# Antibody substitutions against the helix-turn-helix domain of BjaR1

The surface covered by this antibody Fv is a mostly helical patch with adjoining loop residues, where glutamates lie among tryptophans, aliphatic side chains and a histidine. It belongs to the LuxR-type helix-turn-helix domain of BjaR1, a transcriptional activator from Bradyrhizobium diazoefficiens.

Target sequence: TPYPSTRLTPREREVISWASQGKSAWEIGEILHITQRTAEEHLATAARKLGAVNRTHAVALAIRHK

Starting Fv: VH: QVQLVQSGAEVKKPGASVKVSCKASGYISAVDSINWVRQATGQGLEWMGWMRFFFDSKGYAQKFQGRVTMTRNTSISTAYMELSSLRSEDTAVYYCARAGLINGKKSALAFDVWGQGTTVTVSS VL: QSVLTQPPSVSAAPGQKVTISCSGSSSNIGNFRVYWYQQLPGTAPKLLIYSNSNRPSGIPDRFSGSKSGTSATLGITGLQTGDEADYYCGTRDHSPSVTTVFGGGTKLTVL

Structure prediction before any mutation:
Amino acid sequence: TPYPSTRLTPREREVISWASQGKSAWEIGEILHITQRTAEEHLATAARKLGAVNRTHAVALAIRHK
Amino acid sequence: QVQLVQSGAEVKKPGASVKVSCKASGYISAVDSINWVRQATGQGLEWMGWMRFFFDSKGYAQKFQGRVTMTRNTSISTAYMELSSLRSEDTAVYYCARAGLINGKKSALAFDVWGQGTTVTVSS
Amino acid sequence: QSVLTQPPSVSAAPGQKVTISCSGSSSNIGNFRVYWYQQLPGTAPKLLIYSNSNRPSGIPDRFSGSKSGTSATLGITGLQTGDEADYYCGTRDHSPSVTTVFGGGTKLTVL
Repeated sequence: TPYPSTRLTPREREVISWASQGKSAWEIGEILHITQRTAEEHLATAARKLGAVNRTHAVALAIRHK
Repeated sequence: QVQLVQSGAEVKKPGASVKVSCKASGYISAVDSINWVRQATGQGLEWMGWMRFFFDSKGYAQKFQGRVTMTRNTSISTAYMELSSLRSEDTAVYYCARAGLINGKKSALAFDVWGQGTTVTVSS
Repeated sequence: QSVLTQPPSVSAAPGQKVTISCSGSSSNIGNFRVYWYQQLPGTAPKLLIYSNSNRPSGIPDRFSGSKSGTSATLGITGLQTGDEADYYCGTRDHSPSVTTVFGGGTKLTVL
């Protein structure tokens, strides 16, 4: 089975890691000292790179592969 | 429940460096950071920067870029702030403060615990 | 000059009420939660209000906070002489990196 099509950036990995622990985009922004919008953008890009159809699917895929 | 205890007062000459320690007792969570805030006599609070306690992730206020270094030693639950090239304007009380979750559930990341402060005097 | 603007001082008699304003911009109060800190003379600051309007355990309900647009307000009713302190608002600011900023502080005198 091929890997997801593109590797996640360090910030994308950080964001998906906190999301997998149940943190909201707002909480992730507070933790990483970025805006909520920026956290949402990273989550969306990570989901696209993982081939996910939504955020919940992206988190599940990230857990399975890492 | 968490307490922050800081190192004692320091007297320094211009051009020297100072390293203030901040020891935590009690539980520190993965999301917690230690923030450093200073206050000159009769003046307001000035944020200097943050460092996450369990990860090597940090950020400094622009004013202190190049002069401040924040580190930690997790084995002894201690954070450090080092300020170099001291000037008389750096005379202040330096506080450490935890940014953590309020009531364990809410994602507030407020400065809910403060150290007692460390007076640093810079004089010739 | 502070990024967040507070009146330098306010005063009122015991039992009365005061409000302390904190004025910012869309880069800070407009997009981030506001916190209030009380600093009694000779002591470290203490968290008074978090996330705009919430009180930590141990803070009586005569302290209140609110936020509207790019401004925030701390309200104190039933003033006591023990409330004499400096009060600071704080929040995050994004211009362009995310940092923490404080107001200049407000000295409350209870006459």

All structures and binding changes here were computed, not measured. Binder residues carry H: or L: for the heavy or light chain, and target residues have no prefix. Numbering is sequential along each chain. Each candidate was built on, and compared with, the best design so far, called the reference.

## H:K106P/H:S107K

Here H:K106P/H:S107K, in CDR-H3, raised predicted binding. H:Lys106 had made no lasting contact, whereas the proline lay against Glu27, Glu30 and Ile31. Position 107 traded serine's hydrogen bond to Glu27 for lysine packing against Trp26.

Elsewhere, H:Lys105 gained a salt bridge to Glu27, H:Ser57 hydrogen-bonded to Glu14 and H:Trp50 reached Leu32, while H:Leu109 left Glu30 and Ile31 and L:Arg92 lost its bond to the Glu30 backbone. The loop appeared to have reseated, though neither substitution could be credited alone. This candidate became the reference.

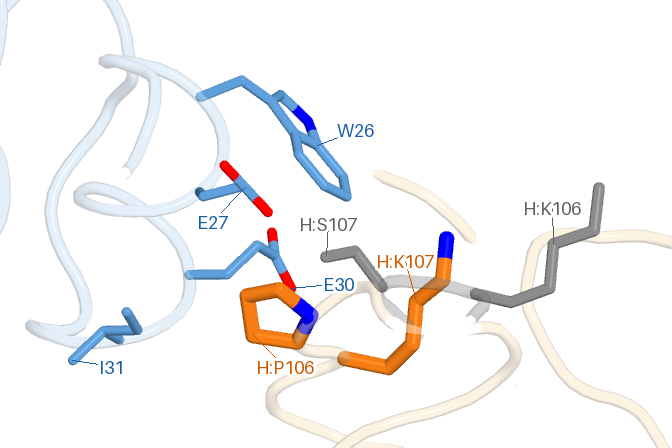
H:K106P/H:S107K near Trp26, Glu27, Glu30 and Ile31, with the old binder laid onto the new pose, old side chains in gray, new ones in orange and target residues in blue. Throughout, dashed lines are the polar contacts of just the one model drawn; the description keeps to bonds found in a majority of the models.

## H:R52H/H:A108V

Once H:R52H/H:A108V was introduced, binding was expected to decrease relative to the reference. In CDR-H2, H:Arg52 had packed against Ile31 and hydrogen-bonded to its backbone, while the shorter histidine met Trp18 instead. In CDR-H3, valine still touched Glu30 but lacked the backbone hydrogen bond that H:Ala108 had made to it. Either lost bond could have mattered, and the pair was dropped.

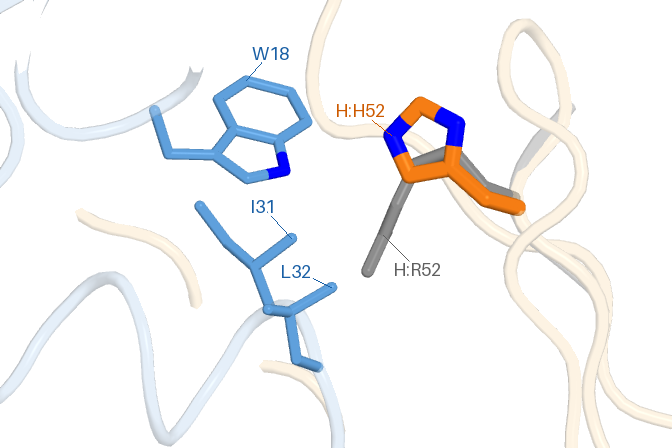
H:R52H with target residues Trp18, Ile31 and Leu32.

## H:G104I

With H:G104I engineered into CDR-H3, the target was predicted to find the Fv an essentially unchanged partner. Glycine had only grazed Glu27, and isoleucine found no stable contact. H:Leu109 and L:Arg92 regained their earlier interactions, while H:Ser57 released Glu14 and both H:Lys105 and H:Pro106 lost interactions with Glu27. These shifts may have cancelled out, and glycine stayed.

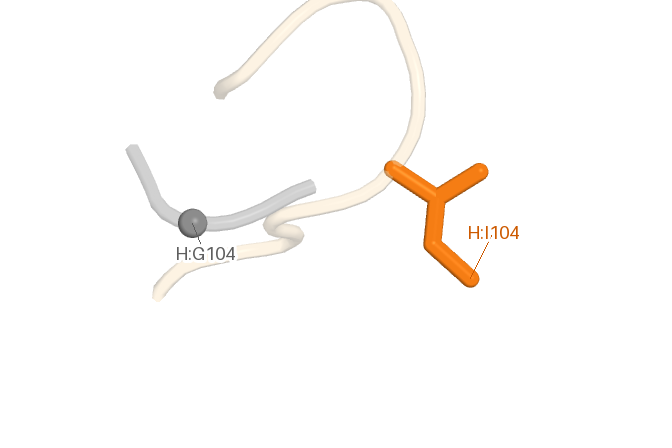
H:G104I, with the old binder laid onto the new pose and no target residue near enough to draw.

## L:Y35G/L:R92N

Taken as a pair, L:Y35G/L:R92N was predicted to bind far less tightly than the reference. L:Tyr35 in CDR-L1 had merely brushed Glu30. L:Arg92 in CDR-L3 had packed against that glutamate, formed a salt bridge with it, and hydrogen-bonded to the backbones of Gly29 and Ile34. The candidate could not be placed reliably and was discarded. Asparagine lacks arginine's reach and charge, a plausible cause, though removing the tyrosine may also have hurt.

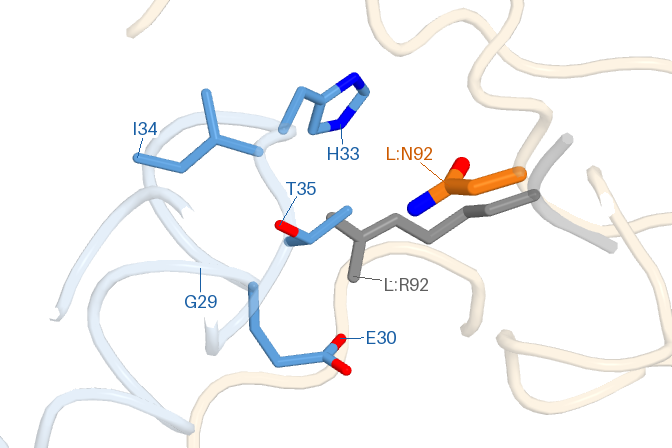
L:R92N with Gly29, Glu30, His33, Ile34 and Thr35 of the target.

## H:R52L/L:F32G

Here H:R52L/L:F32G kept modelled binding about steady. Leucine preserved the packing of H:Arg52 against Ile31 without its hydrogen bond, and glycine in CDR-L1 removed only a faint contact with Thr35. L:Arg92 regained its bond to the Glu30 backbone, while H:Lys105 lost its salt bridge and H:Pro106 left Glu30 and Ile31. This hinted that covering Ile31 mattered more at position 52 than hydrogen bonding did. The reference stood.

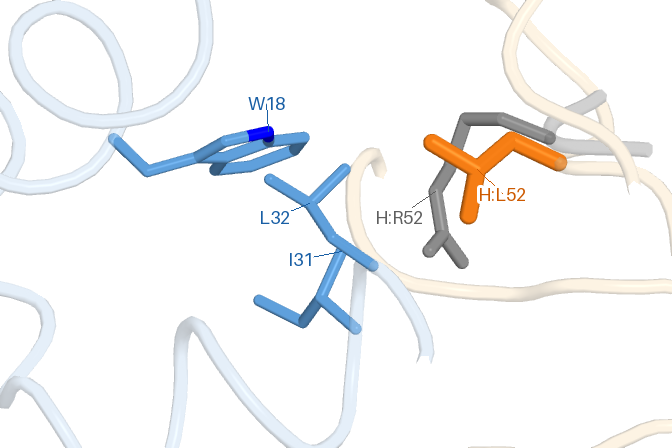
H:R52L beside the target's Trp18, Ile31 and Leu32.

## H:A108K

Once H:A108K was made, binding was expected to fall far below that of the reference. Alanine had sat against Glu30 and bonded to it through the binder's backbone. Lysine beside a glutamate sounds attractive, but so close an approach probably left little room for a long side chain. No trustworthy pose emerged to confirm this, and alanine was kept.

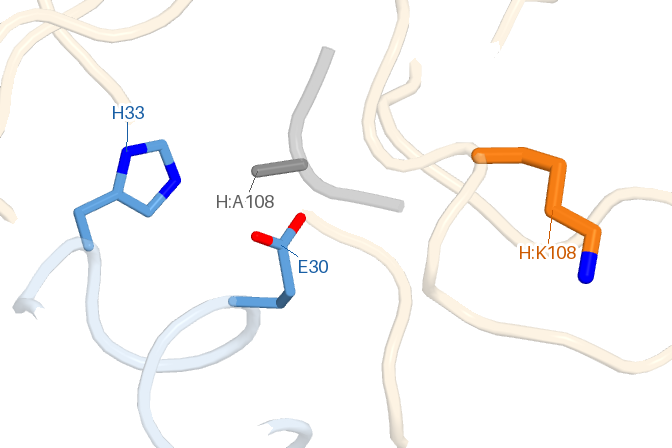
H:A108K near Glu30 and His33, with the variant laid onto the earlier design's pose.

## L:R92Y

With L:R92Y built in, the Fv was predicted to be a much looser partner for the target. Tyrosine is large and can donate a hydrogen bond, but it cannot replace arginine's salt bridge to Glu30 and would struggle to engage both the Gly29 and Ile34 backbones. Its own placement was uncertain. This single substitution showed how heavily the prediction relied on L:Arg92, which was retained.

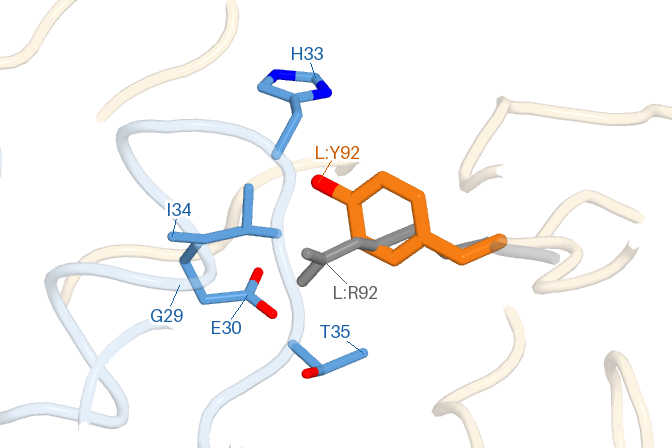
L:R92Y laid onto the earlier design's pose, with Gly29, Glu30, His33, Ile34 and Thr35.

## H:R52S/L:T100F

Taken together, H:R52S/L:T100F looked likely, by computation, to bind far more weakly than the reference. H:Arg52 had held Ile31, while L:Thr100 in CDR-L3 had scarcely reached His33. Serine may have been too short to cover Ile31, or phenylalanine may have crowded His33. With no dependable pose the cause stayed open, and neither was kept.

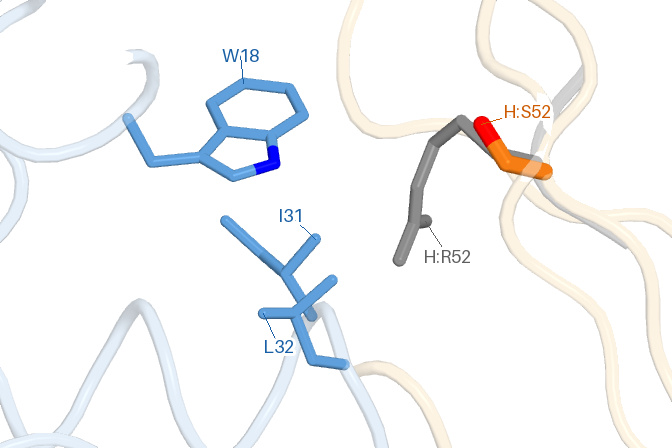
H:R52S with Trp18, Ile31 and Leu32 of the target.

## H:W50T/L:V98Y

Here H:W50T/L:V98Y sharply lowered predicted binding. H:Trp50 in CDR-H2 had rested against Leu32 and His33, and L:Val98 in CDR-L3 against His33 and Ile34. Shrinking one neighbour of His33 while enlarging another plausibly spoiled the fit around it, although the new contacts could not be established. The pair was set aside.

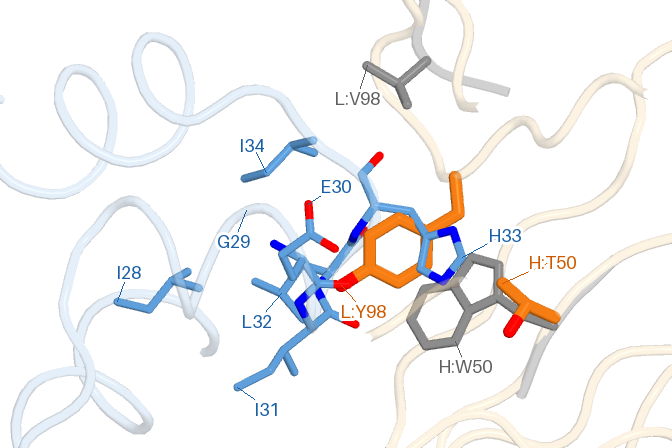
H:W50T/L:V98Y laid onto the earlier design's pose, alongside target residues Ile28 through Ile34.

## H:V31L

Once H:V31L was placed in CDR-H1, binding was expected to drop relative to the reference. Valine had nestled against the hydrophobic side chains of Trp18 and Ile31. Leucine is also hydrophobic but is longer and branches farther out, so shape was the likelier problem. The complex was too uncertain to verify that, and valine remained.

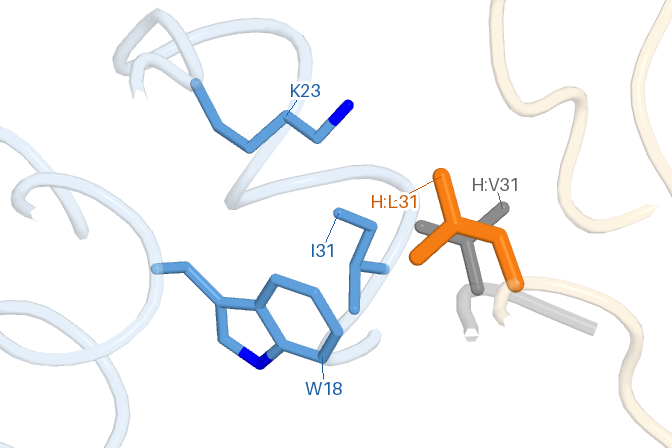
H:V31L near target residues Trp18, Lys23 and Ile31.

## H:K107Y

With H:K107Y engineered into CDR-H3, the target was predicted to find the Fv a tighter partner. Both lysine and tyrosine leaned on Trp26, but an aromatic ring presumably offered the indole a broader, more rigid surface. The gain came despite losing the H:Lys105 salt bridge to Glu27 and the H:Pro106 contact with Glu30. This candidate became the reference.

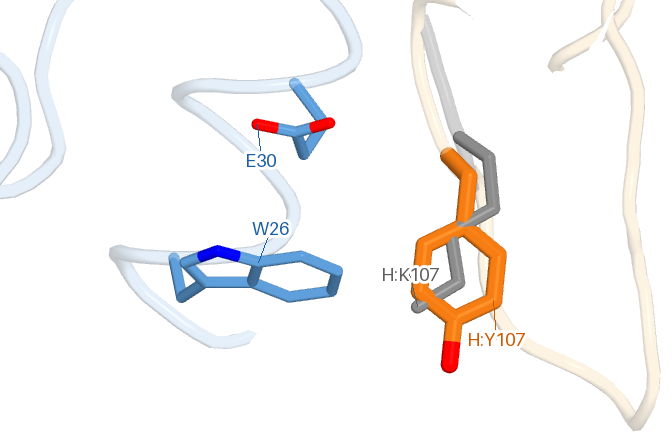
H:K107Y with the target's Trp26 and Glu30.

## L:N31E

Taken alone, L:N31E was expected to bind about as tightly as the reference. This CDR-L1 asparagine had no consistent contact with the target, and glutamate only skimmed Thr35. The position seemed too peripheral for the added charge to matter, and the substitution was not carried forward.

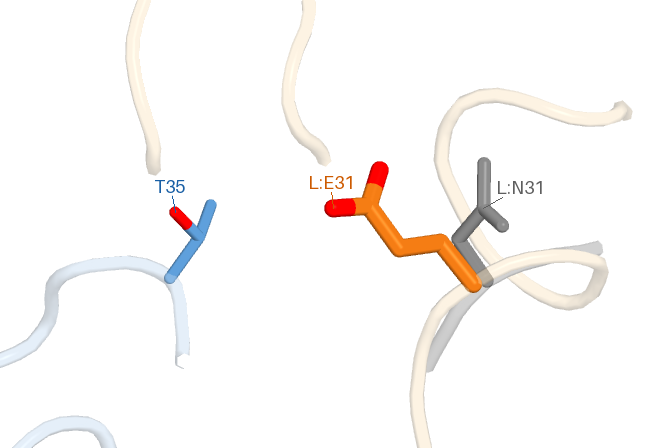
L:N31E beside target residue Thr35.

## H:W50Q/H:Y107L

Here H:W50Q/H:Y107L greatly reduced computed binding. It removed the tryptophan lying against Leu32 and His33 along with the tyrosine lying against Trp26, and left no convincing bound arrangement. Losing flat aromatic surface was a reasonable explanation, but the damage could not be divided between the sites. Both aromatics stayed.

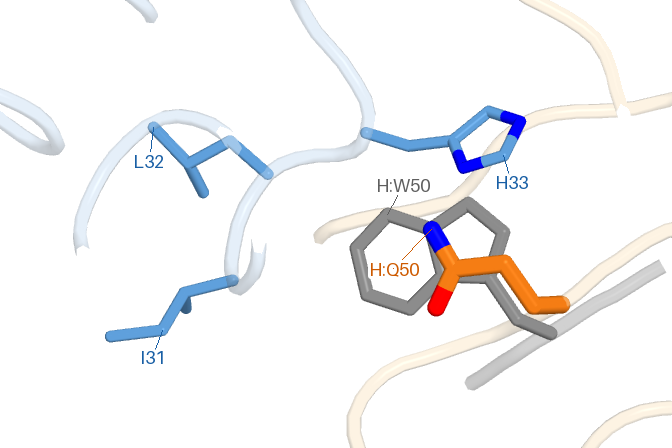
H:W50Q with Ile31, Leu32 and His33 of the target.

## H:P106Y/L:H94S

Once H:P106Y/L:H94S was introduced, binding was expected to increase over the reference. Proline had touched Glu27 and Ile31. Tyrosine kept those contacts, reached Glu30 and formed a backbone hydrogen bond to Glu27, consistent with restoring the amide hydrogen that proline lacks.

In CDR-L3, serine kept only a trace of the contact between L:His94 and Thr35, and elsewhere H:Trp50 moved off Leu32. The new interactions centred on the tyrosine, but no candidate separated the substitutions. Both entered the new reference.

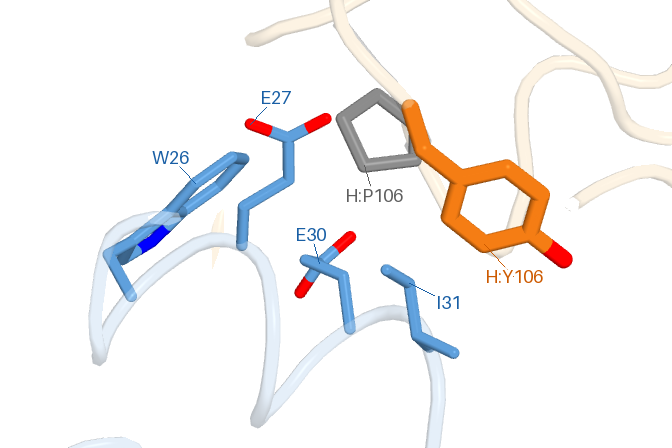
H:P106Y among target residues Trp26, Glu27, Glu30 and Ile31.

## H:W50F

With H:W50F built in, the Fv was predicted to be a looser partner. Phenylalanine still met His33, and H:Trp47 now touched that histidine too, so the contacts did not explain the decline. The larger indole may simply have filled the space better, and tryptophan was retained.

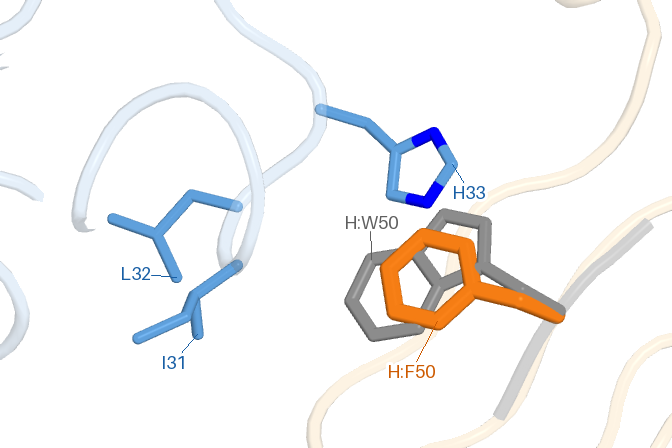
H:W50F beside the target's Ile31, Leu32 and His33.

## L:V98D

Taken alone, L:V98D seemed in the model to bind about as well as the reference. Aspartate stayed against His33 but gave up valine's contact with Ile34, and L:Arg92 lost its packing against Glu30. The site apparently tolerated a small charged residue, but with no clear gain the reference kept valine.

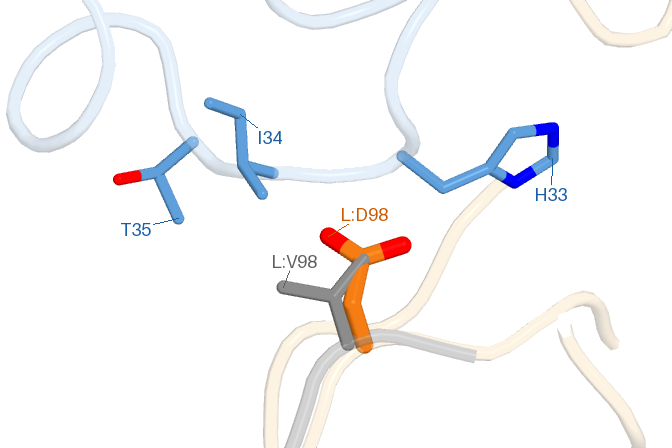
L:V98D with target residues His33, Ile34 and Thr35.

## H:W50T/L:R33Q

Here H:W50T/L:R33Q lowered predicted binding steeply. Threonine still touched His33, though it has much less surface to offer than tryptophan. In CDR-L1, L:Arg33 had lain against Trp26, which glutamine hardly reached, and H:Val31 also lost Ile31. Thinner packing at several sites probably added up, with neither substitution's share isolated. The candidate was rejected.

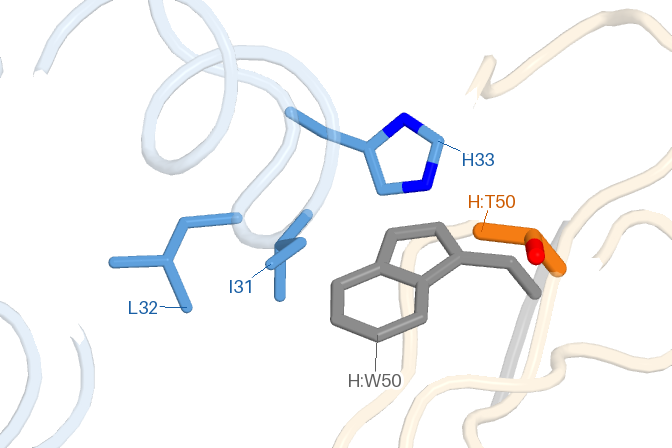
H:W50T near Ile31, Leu32 and His33 of the target.

## The resulting design and what this surface favors

The best design was the H:P106Y/L:H94S candidate, which differed from the start by H:K106Y/H:S107Y/L:H94S. It was predicted to bind far better than the starting Fv, with moderate confidence in the modelled interface.

Final Fv: VH: QVQLVQSGAEVKKPGASVKVSCKASGYISAVDSINWVRQATGQGLEWMGWMRFFFDSKGYAQKFQGRVTMTRNTSISTAYMELSSLRSEDTAVYYCARAGLINGKYYALAFDVWGQGTTVTVSS VL: QSVLTQPPSVSAAPGQKVTISCSGSSSNIGNFRVYWYQQLPGTAPKLLIYSNSNRPSGIPDRFSGSKSGTSATLGITGLQTGDEADYYCGTRDSSPSVTTVFGGGTKLTVL

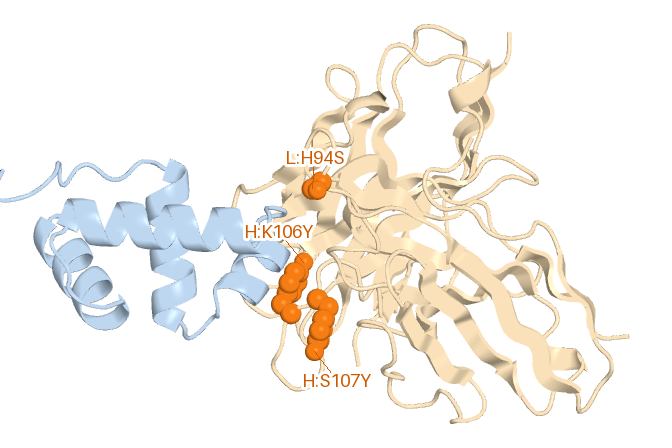
The whole final complex, with the target in pale blue, the binder in pale orange and side chains that differ from the start as orange spheres.

The predictions favored aromatic CDR-H3 residues over the target helix, with H:Tyr106 across Glu27, Glu30 and Ile31, and H:Tyr107 against Trp26, which H:Lys105 and L:Arg33 also touched. At Glu30 they favored a small H:Ala108, bonding through its backbone, and a long, positive L:Arg92, which paired with the acid and reached the Gly29 and Ile34 backbones.

His33 was best served by tryptophan at heavy position 50, with a compact valine or aspartate at light position 98. The hydrophobic Trp18 and Ile31 patch suited H:Val31, accompanied by H:Phe55 on Trp18 and a residue at heavy position 52 that could cover Ile31, such as arginine or apparently leucine.

The predictions argued against replacing L:Arg92, shrinking H:Trp50, or enlarging H:Ala108 or H:Val31, and showed little return from the peripheral substitutions at H:Gly104 and L:Asn31. Despite the target's glutamates, positive charge alone was no guide: the favored side chains were those that appeared to fit the surface closely.